# A nanobody against lacewing odorant binding protein 5

Target, odorant binding protein 5 from Chrysopinae: MKNFITLCVIAAAFCIVQNQAKITAEQQKTFKQRSEECKTETKVDPQLIENVKKGEAVSSDDFKAYAICLTKRLQLLNDAGDVNMEKALSLLPAGEDKAAAQKSLEKCQNIKVDELNNTKFLRSLCIYKEFKGIL

Starting nanobody: QVKLQESGGGLVQPGESLTLSCAVSVRIYTFSALGWYRQAPGKQREMVASISRGGSTNYLDSVKGRFTVSRDNTKNTVKLQMNSLKPEDTAIYYCNAFYLFDGFRILYWGQGTQVTVSS

A model of the two together, with the target as the first chain:
Amino acid sequence: MKNFITLCVIAAAFCIVQNQAKITAEQQKTFKQRSEECKTETKVDPQLIENVKKGEAVSSDDFKAYAICLTKRLQLLNDAGDVNMEKALSLLPAGEDKAAAQKSLEKCQNIKVDELNNTKFLRSLCIYKEFKGIL
Amino acid sequence: QVKLQESGGGLVQPGESLTLSCAVSVRIYTFSALGWYRQAPGKQREMVASISRGGSTNYLDSVKGRFTVSRDNTKNTVKLQMNSLKPEDTAIYYCNAFYLFDGFRILYWGQGTQVTVSS
Repeated sequence: MKNFITLCVIAAAFCIVQNQAKITAEQQKTFKQRSEECKTETKVDPQLIENVKKGEAVSSDDFKAYAICLTKRLQLLNDAGDVNMEKALSLLPAGEDKAAAQKSLEKCQNIKVDELNNTKFLRSLCIYKEFKGIL
Repeated sequence: QVKLQESGGGLVQPGESLTLSCAVSVRIYTFSALGWYRQAPGKQREMVASISRGGSTNYLDSVKGRFTVSRDNTKNTVKLQMNSLKPEDTAIYYCNAFYLFDGFRILYWGQGTQVTVSS
């Protein structure tokens, strides 16, 4: 059983690789601003966002619009559902392994389901997972 | 968009049977669990029956032996056979799909179908 390896990856995979990279105050301000814009635009319950951070279940109807709004306003996902690889890599802190991040974000681009908005939703969750703890 | 559409609700007499059906717009084999919840007036929504991808079922104690949940992966449907209906079974019944996606726990809901058992 590979539980220790999986646990280390899971604990780090929600947020960051093991390095000490930190977001700048400017990046943190930008994330907070786009999040507030999307909370206003979609009227998502702020408690629901905190519940998702804790790993609790979320209704797709209550969270999808916010998740898509956030990745769009961060210019990480366009209206066709394509991941903006150049922008995503530019948002990483200095010292992050950009090659590993690119590989992970390519997995997000490979997600495709039968309907565009659901594809955008799942891609947004995938992107958020790669940036959790940085953004 | 993932859509869950319930059908088969209605008004029945005590002791009668109904079959609820839920048509799902995507392949259901990808969901970790599928099932049925209900909400009676003034009460919180409660799980009635669930069926896992592997076919394991779970039921609310008050419906065990009367209700049967099933799934058909080729037709992308989930069904709830409700026998020996009682007035306390009166509620809106919701189809539900649980999707474990990359560590996220995502719930999809149908619009609901009314079941009324007269007294």

The site combines target helix residues, including V52, S60, N118, F121, L122, L125, Y128 and K129, with loop residues such as A57, V58 and I111. The nanobody meets it mainly through CDR3. Numbering is sequential along each chain and follows no antibody scheme.

All structures and binding effects here are computed predictions, not experimental measurements. Each candidate carries substitutions in the nanobody and is compared with the parent, the best design so far.

## The CDR3 strand and loop tip

Q: Binder R105 rests against target A57 and forms a backbone hydrogen bond with V58. What does R to V at position 105 do?

A: Predicted affinity falls sharply, and the model finds no reliable binding arrangement. Valine can still make backbone bonds, so this position may prefer a long, positively charged side chain beside acidic target E56.

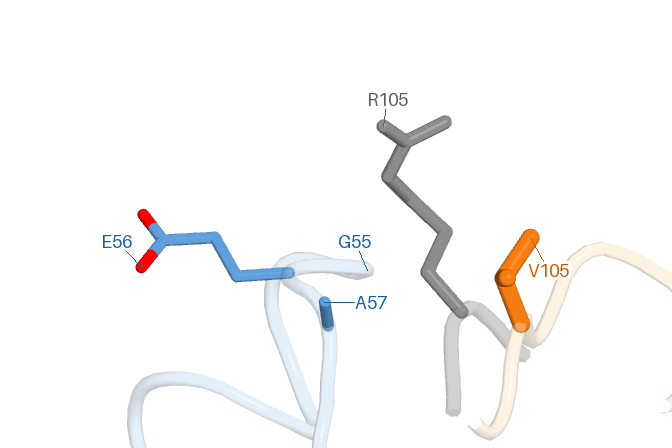
R to V at position 105 near target G55, E56 and A57, with the old side chain gray, the new one orange and target residues blue. In every panel, a dashed line is a polar contact in that particular model; the text follows the consensus of the predictions, so the two can differ.

Q: Binder Y108 contacts target S60 and hydrogen-bonds to N118. How does Y to F at position 108 fare?

A: There is a large fall in predicted affinity, with no dependable placement. Only a hydroxyl is removed, which suggests that its polar contact matters in this parent.

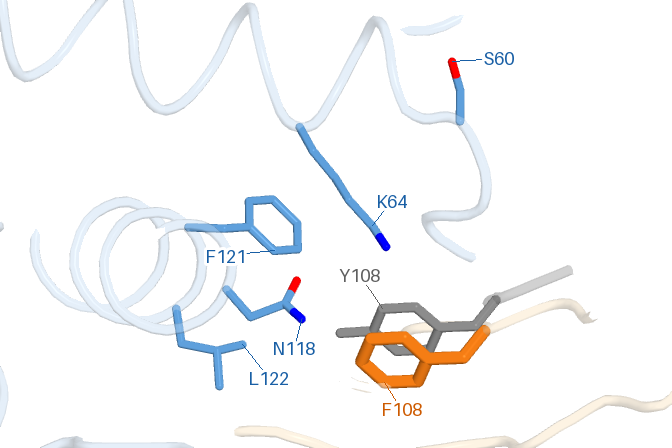
Y to F at position 108 near target S60, N118 and F121.

Q: Binder D102 makes a salt bridge and a backbone hydrogen bond with target K129, while R105 lies along A57 and V58. What follows from D to F at position 102 with R to K at position 105?

A: Predicted affinity rises, and this candidate becomes the parent. F102 meets target I111 and C126, and K105 forms backbone bonds with G55 and A57. The nanobody shifts: its L107 gains contacts with target E56 and A57, while its I106 leaves target F121. Burying a ring may outweigh the lost salt bridge, but neither substitution is tested alone.

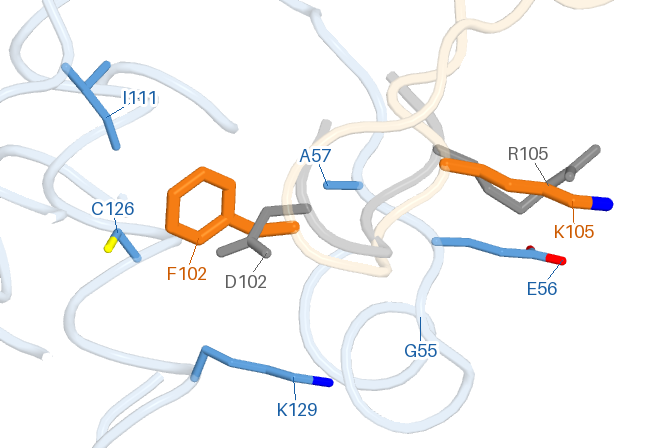
D to F at position 102 and R to K at position 105, with target G55, A57, I111, C126 and K129.

## The face around target L125

Q: Binder Y99 grazes target L122, and F104 contacts target V52, G55, L125 and K129. What about Y to H at position 99 with F to H at position 104?

A: Predicted affinity drops steeply, and the docking becomes uncertain. Histidine may be too polar for the surface around position 104, though either substitution could be responsible.

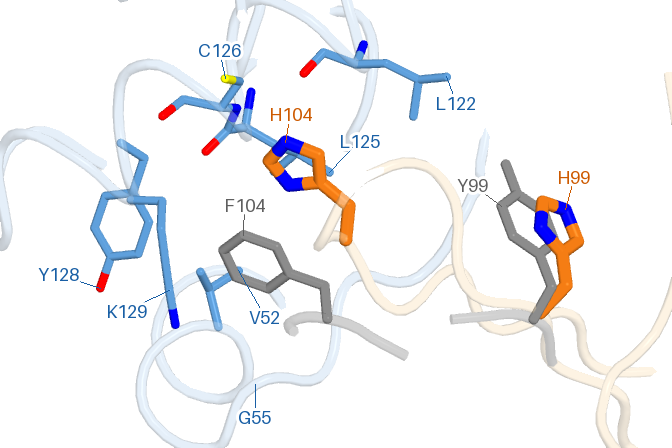
Y to H at position 99 and F to H at position 104, overlaid on the parent's pose, with target V52, L122 and L125.

Q: With binder F104 again between target V52 and L125, what does F to V at position 104 do?

A: The result is a large fall in predicted affinity and no trustworthy pose. Valine is hydrophobic but probably too short to span the space the ring fills.

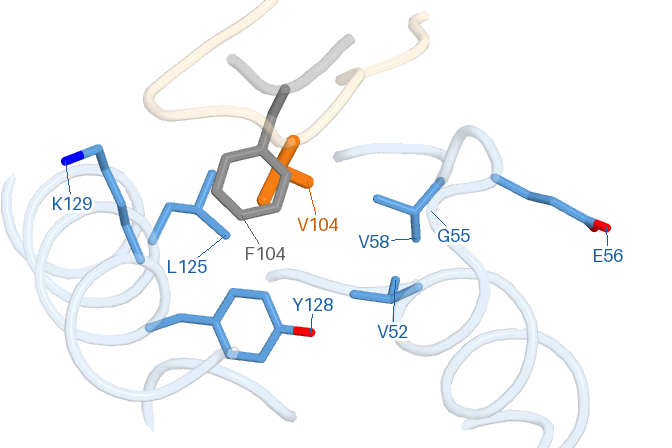
F to V at position 104 near target V52, L125 and Y128.

Q: At the same spot between target V52 and L125, how does F to K at position 104 compare?

A: Predicted affinity again falls far, with the nanobody's placement unresolved. Lysine has reach, but likely brings a charge into nonpolar surroundings, close to target K129.

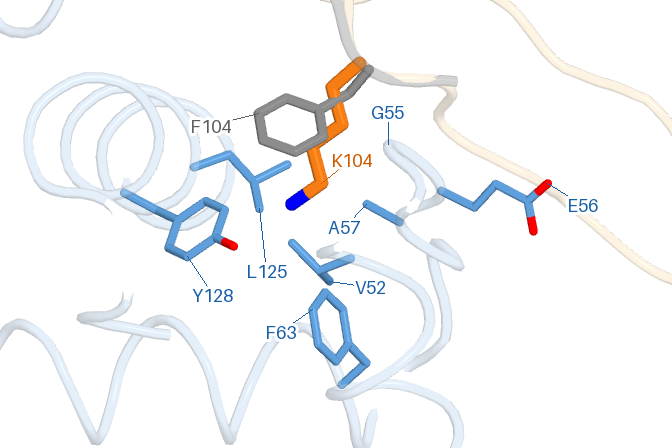
F to K at position 104, overlaid on the parent's pose, with target V52, F63, L125 and Y128.

Q: In this parent, binder I106 only brushes target A57, S59 and L125. What comes of I to W at position 106?

A: Predicted affinity falls heavily, and no convincing complex emerges. Light contact need not mean spare room: the bulky indole may crowd the neighboring backbone pairing.

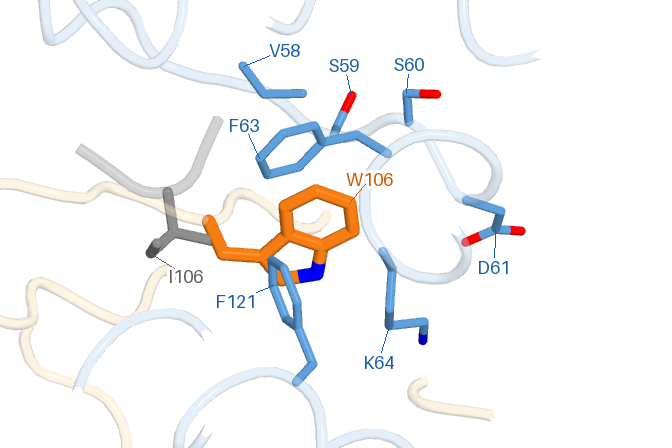
I to W at position 106 near target V58, S59, S60 and F121.

## CDR3 and its surroundings

Q: Binder F98 has no consistent contact with the target. What is the effect of F to M at position 98?

A: Predicted affinity rises, making this the parent. M98 also stays off the target, but other contacts change. Binder F101 reaches target L125, binder F102 reaches K129, and binder F104 trades G55 and K129 for L135. Binder K105 loses its bond to target G55. A flexible side chain at the loop's base may let CDR3 settle differently.

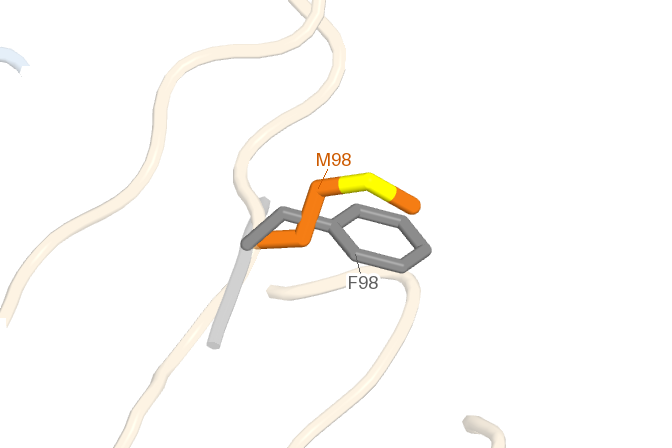
F to M at position 98, with no target residue close enough to draw.

Q: Binder F104 now contacts target V52, L125, Y128 and L135, while binder I106 contacts S60, F121 and L125. What happens with F to L at position 104 and I to N at position 106?

A: A steep fall in predicted affinity follows, without a reliable pose. Leucine lacks the flat ring and asparagine puts an amide against nonpolar residues. Either or both could cause the loss.

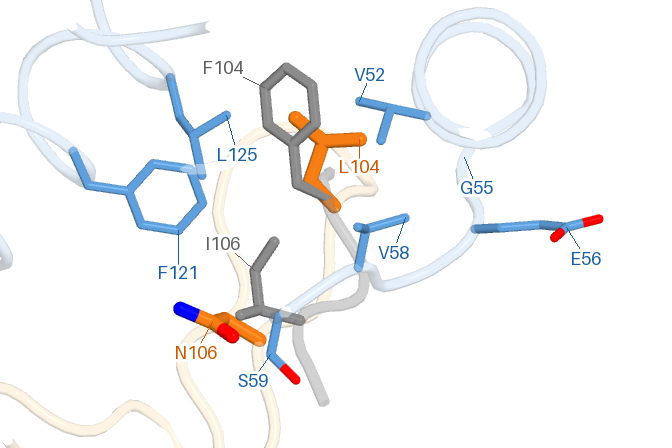
F to L at position 104 and I to N at position 106, with target V52, F121 and L125.

Q: Binder F101 lies against target I111, L122 and L125. How does F to W at position 101 turn out?

A: Predicted affinity falls sharply, and the model cannot place the nanobody with confidence. The larger ring system probably overfills this part of the interface.

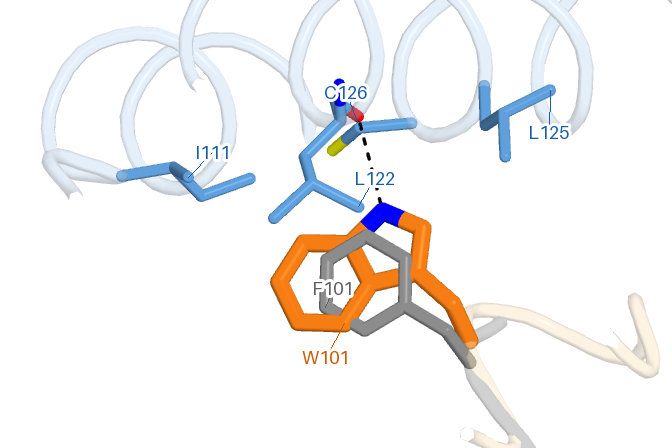
F to W at position 101 near target I111, L122, L125 and C126.

Q: Binder F31, in CDR1, makes no lasting target contact. What does F to I at position 31 do?

A: Predicted affinity is about unchanged, so the parent stays. I31 remains off the target. Binder Q1 gains target N118 and binder F102 gains L125, while binder F101 loses I111. These shifts seem to have little net effect.

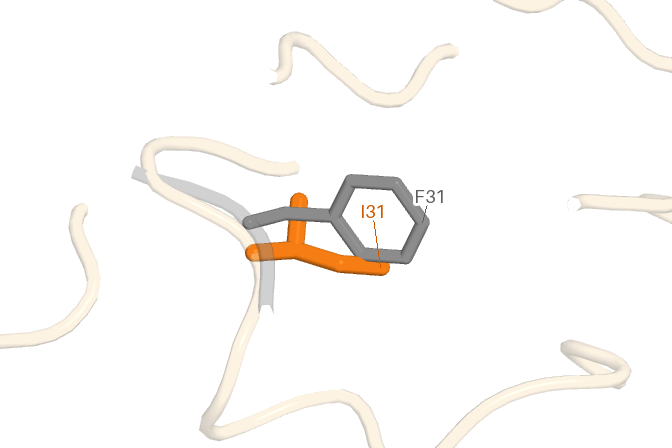
F to I at position 31, with no target residue close enough to draw.

Q: Binder F101 still contacts target I111, L122 and L125. What about F to I at position 101?

A: Predicted affinity rises, and the substitution is carried forward. I101 only skims target L125, but binder F102 now contacts L125 and binder F104 reaches target F63. A smaller residue may let the neighboring rings seat better, which also fits the tryptophan result.

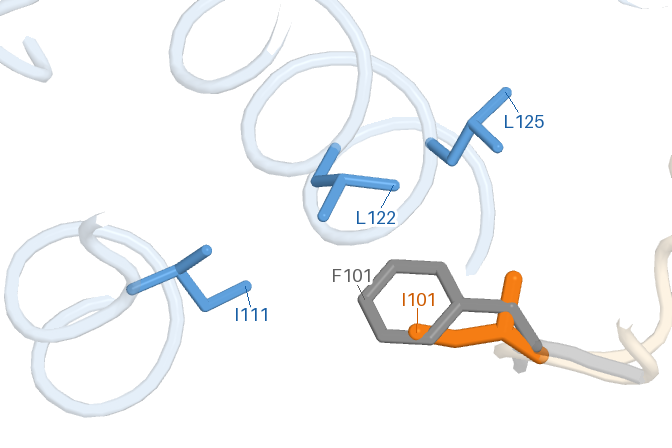
F to I at position 101 near target I111, L122 and L125.

## The interface margins

Q: Binder I28, in CDR1, has no regular target partner. What follows from I to S at position 28?

A: Predicted affinity holds roughly level, and the parent is kept. S28 grazes target V113, binder Y99 gains target L122, and binder F104 loses target F63. The position is probably too peripheral to matter much.

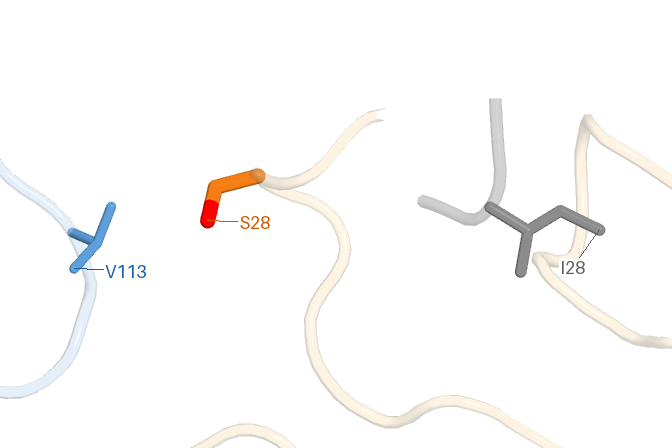
I to S at position 28 near target V113, with the parent overlaid on the candidate's pose.

Q: Neither binder L34 nor L100 steadily touches the target. What do L to M at position 34 and L to K at position 100 do together?

A: Predicted affinity hardly moves, and neither substitution is retained. Both new residues stay off the target, which may explain why even the added charge is tolerated.

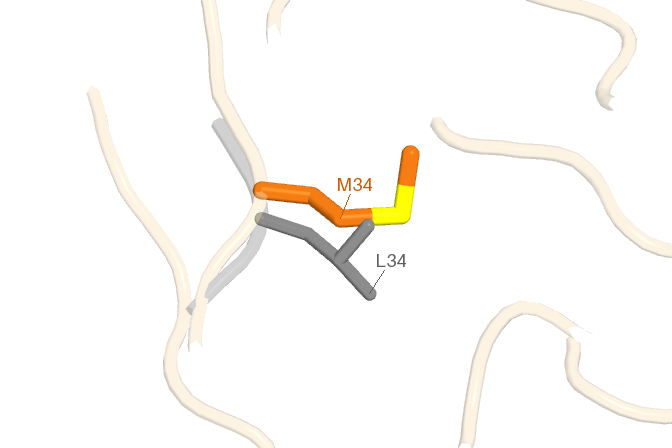
L to M at position 34 and L to K at position 100, with no target residue close enough to draw.

## Around target V52 and V58

Q: Binder F104 sits among target V52, F63, L125, Y128 and L135. How does F to Y at position 104 fare?

A: Predicted affinity falls a long way. Y104 keeps only target V52 and L125, although binder W109 gains a hydrogen bond to target S59. The hydroxyl likely fits poorly in this nonpolar pocket and displaces the ring.

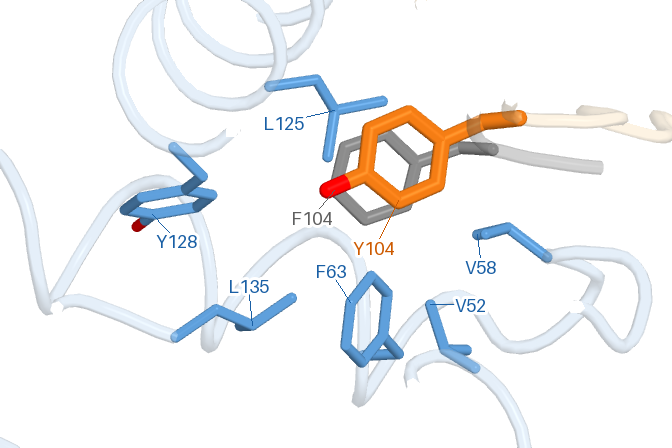
F to Y at position 104 among target V52, F63, L125, Y128 and L135.

Q: Binder L107 covers target A57 and V58 and forms backbone bonds with V58 and S60. What is the effect of L to S at position 107?

A: The fall in predicted affinity is large, and no stable placement is found. Serine retains the backbone groups, so leucine's side chain probably helps by shielding and steadying the pairing.

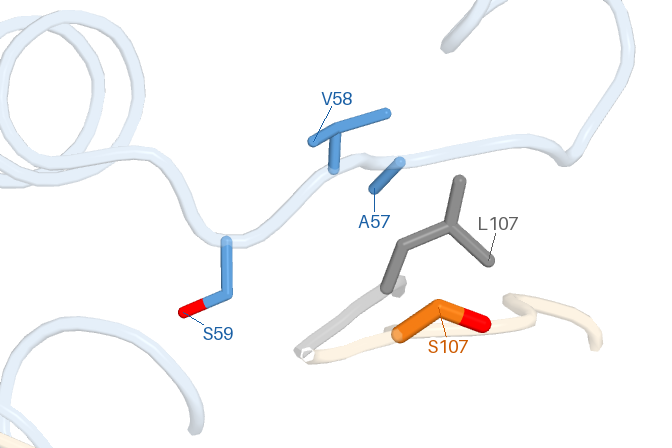
L to S at position 107 near target A57, V58 and S59.

## The resulting interface

The best design carries F to M at position 98, F to I at position 101, D to F at position 102 and R to K at position 105. Its predicted affinity is far above that of the start, and its interface is modelled with confidence.

Final nanobody: QVKLQESGGGLVQPGESLTLSCAVSVRIYTFSALGWYRQAPGKQREMVASISRGGSTNYLDSVKGRFTVSRDNTKNTVKLQMNSLKPEDTAIYYCNAMYLIFGFKILYWGQGTQVTVSS

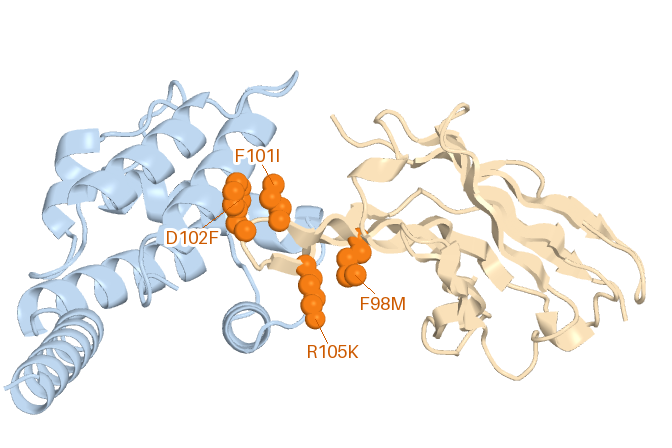
The whole final complex, with the target pale blue, the nanobody pale orange and the substituted side chains as orange spheres.

The predictions favor a CDR3 that combines hydrophobic packing around target L125 with backbone pairing along target V58 and S60. Binder F104 fills the pocket of target V52, F63, L125, Y128 and L135, and every candidate replacing it fares much worse. Binder F102, introduced together with K105, covers target I111, L125, C126 and K129.

Along the binder's strand, the predictions favor a long basic residue at 105, isoleucine at 106 against target S60, F121 and L125, and leucine at 107. Tyrosine is preferred at 108, although the final model shows it only against target S60, without the bond to N118. Methionine at 98 and isoleucine at 101 appear to help indirectly, while the substitutions tried at 28, 31, 34 and 100 make little difference.

The predictions argue against tryptophan at 101 or 106, valine at 105, serine at 107, phenylalanine at 108, and small, charged or hydroxyl-bearing side chains at 104.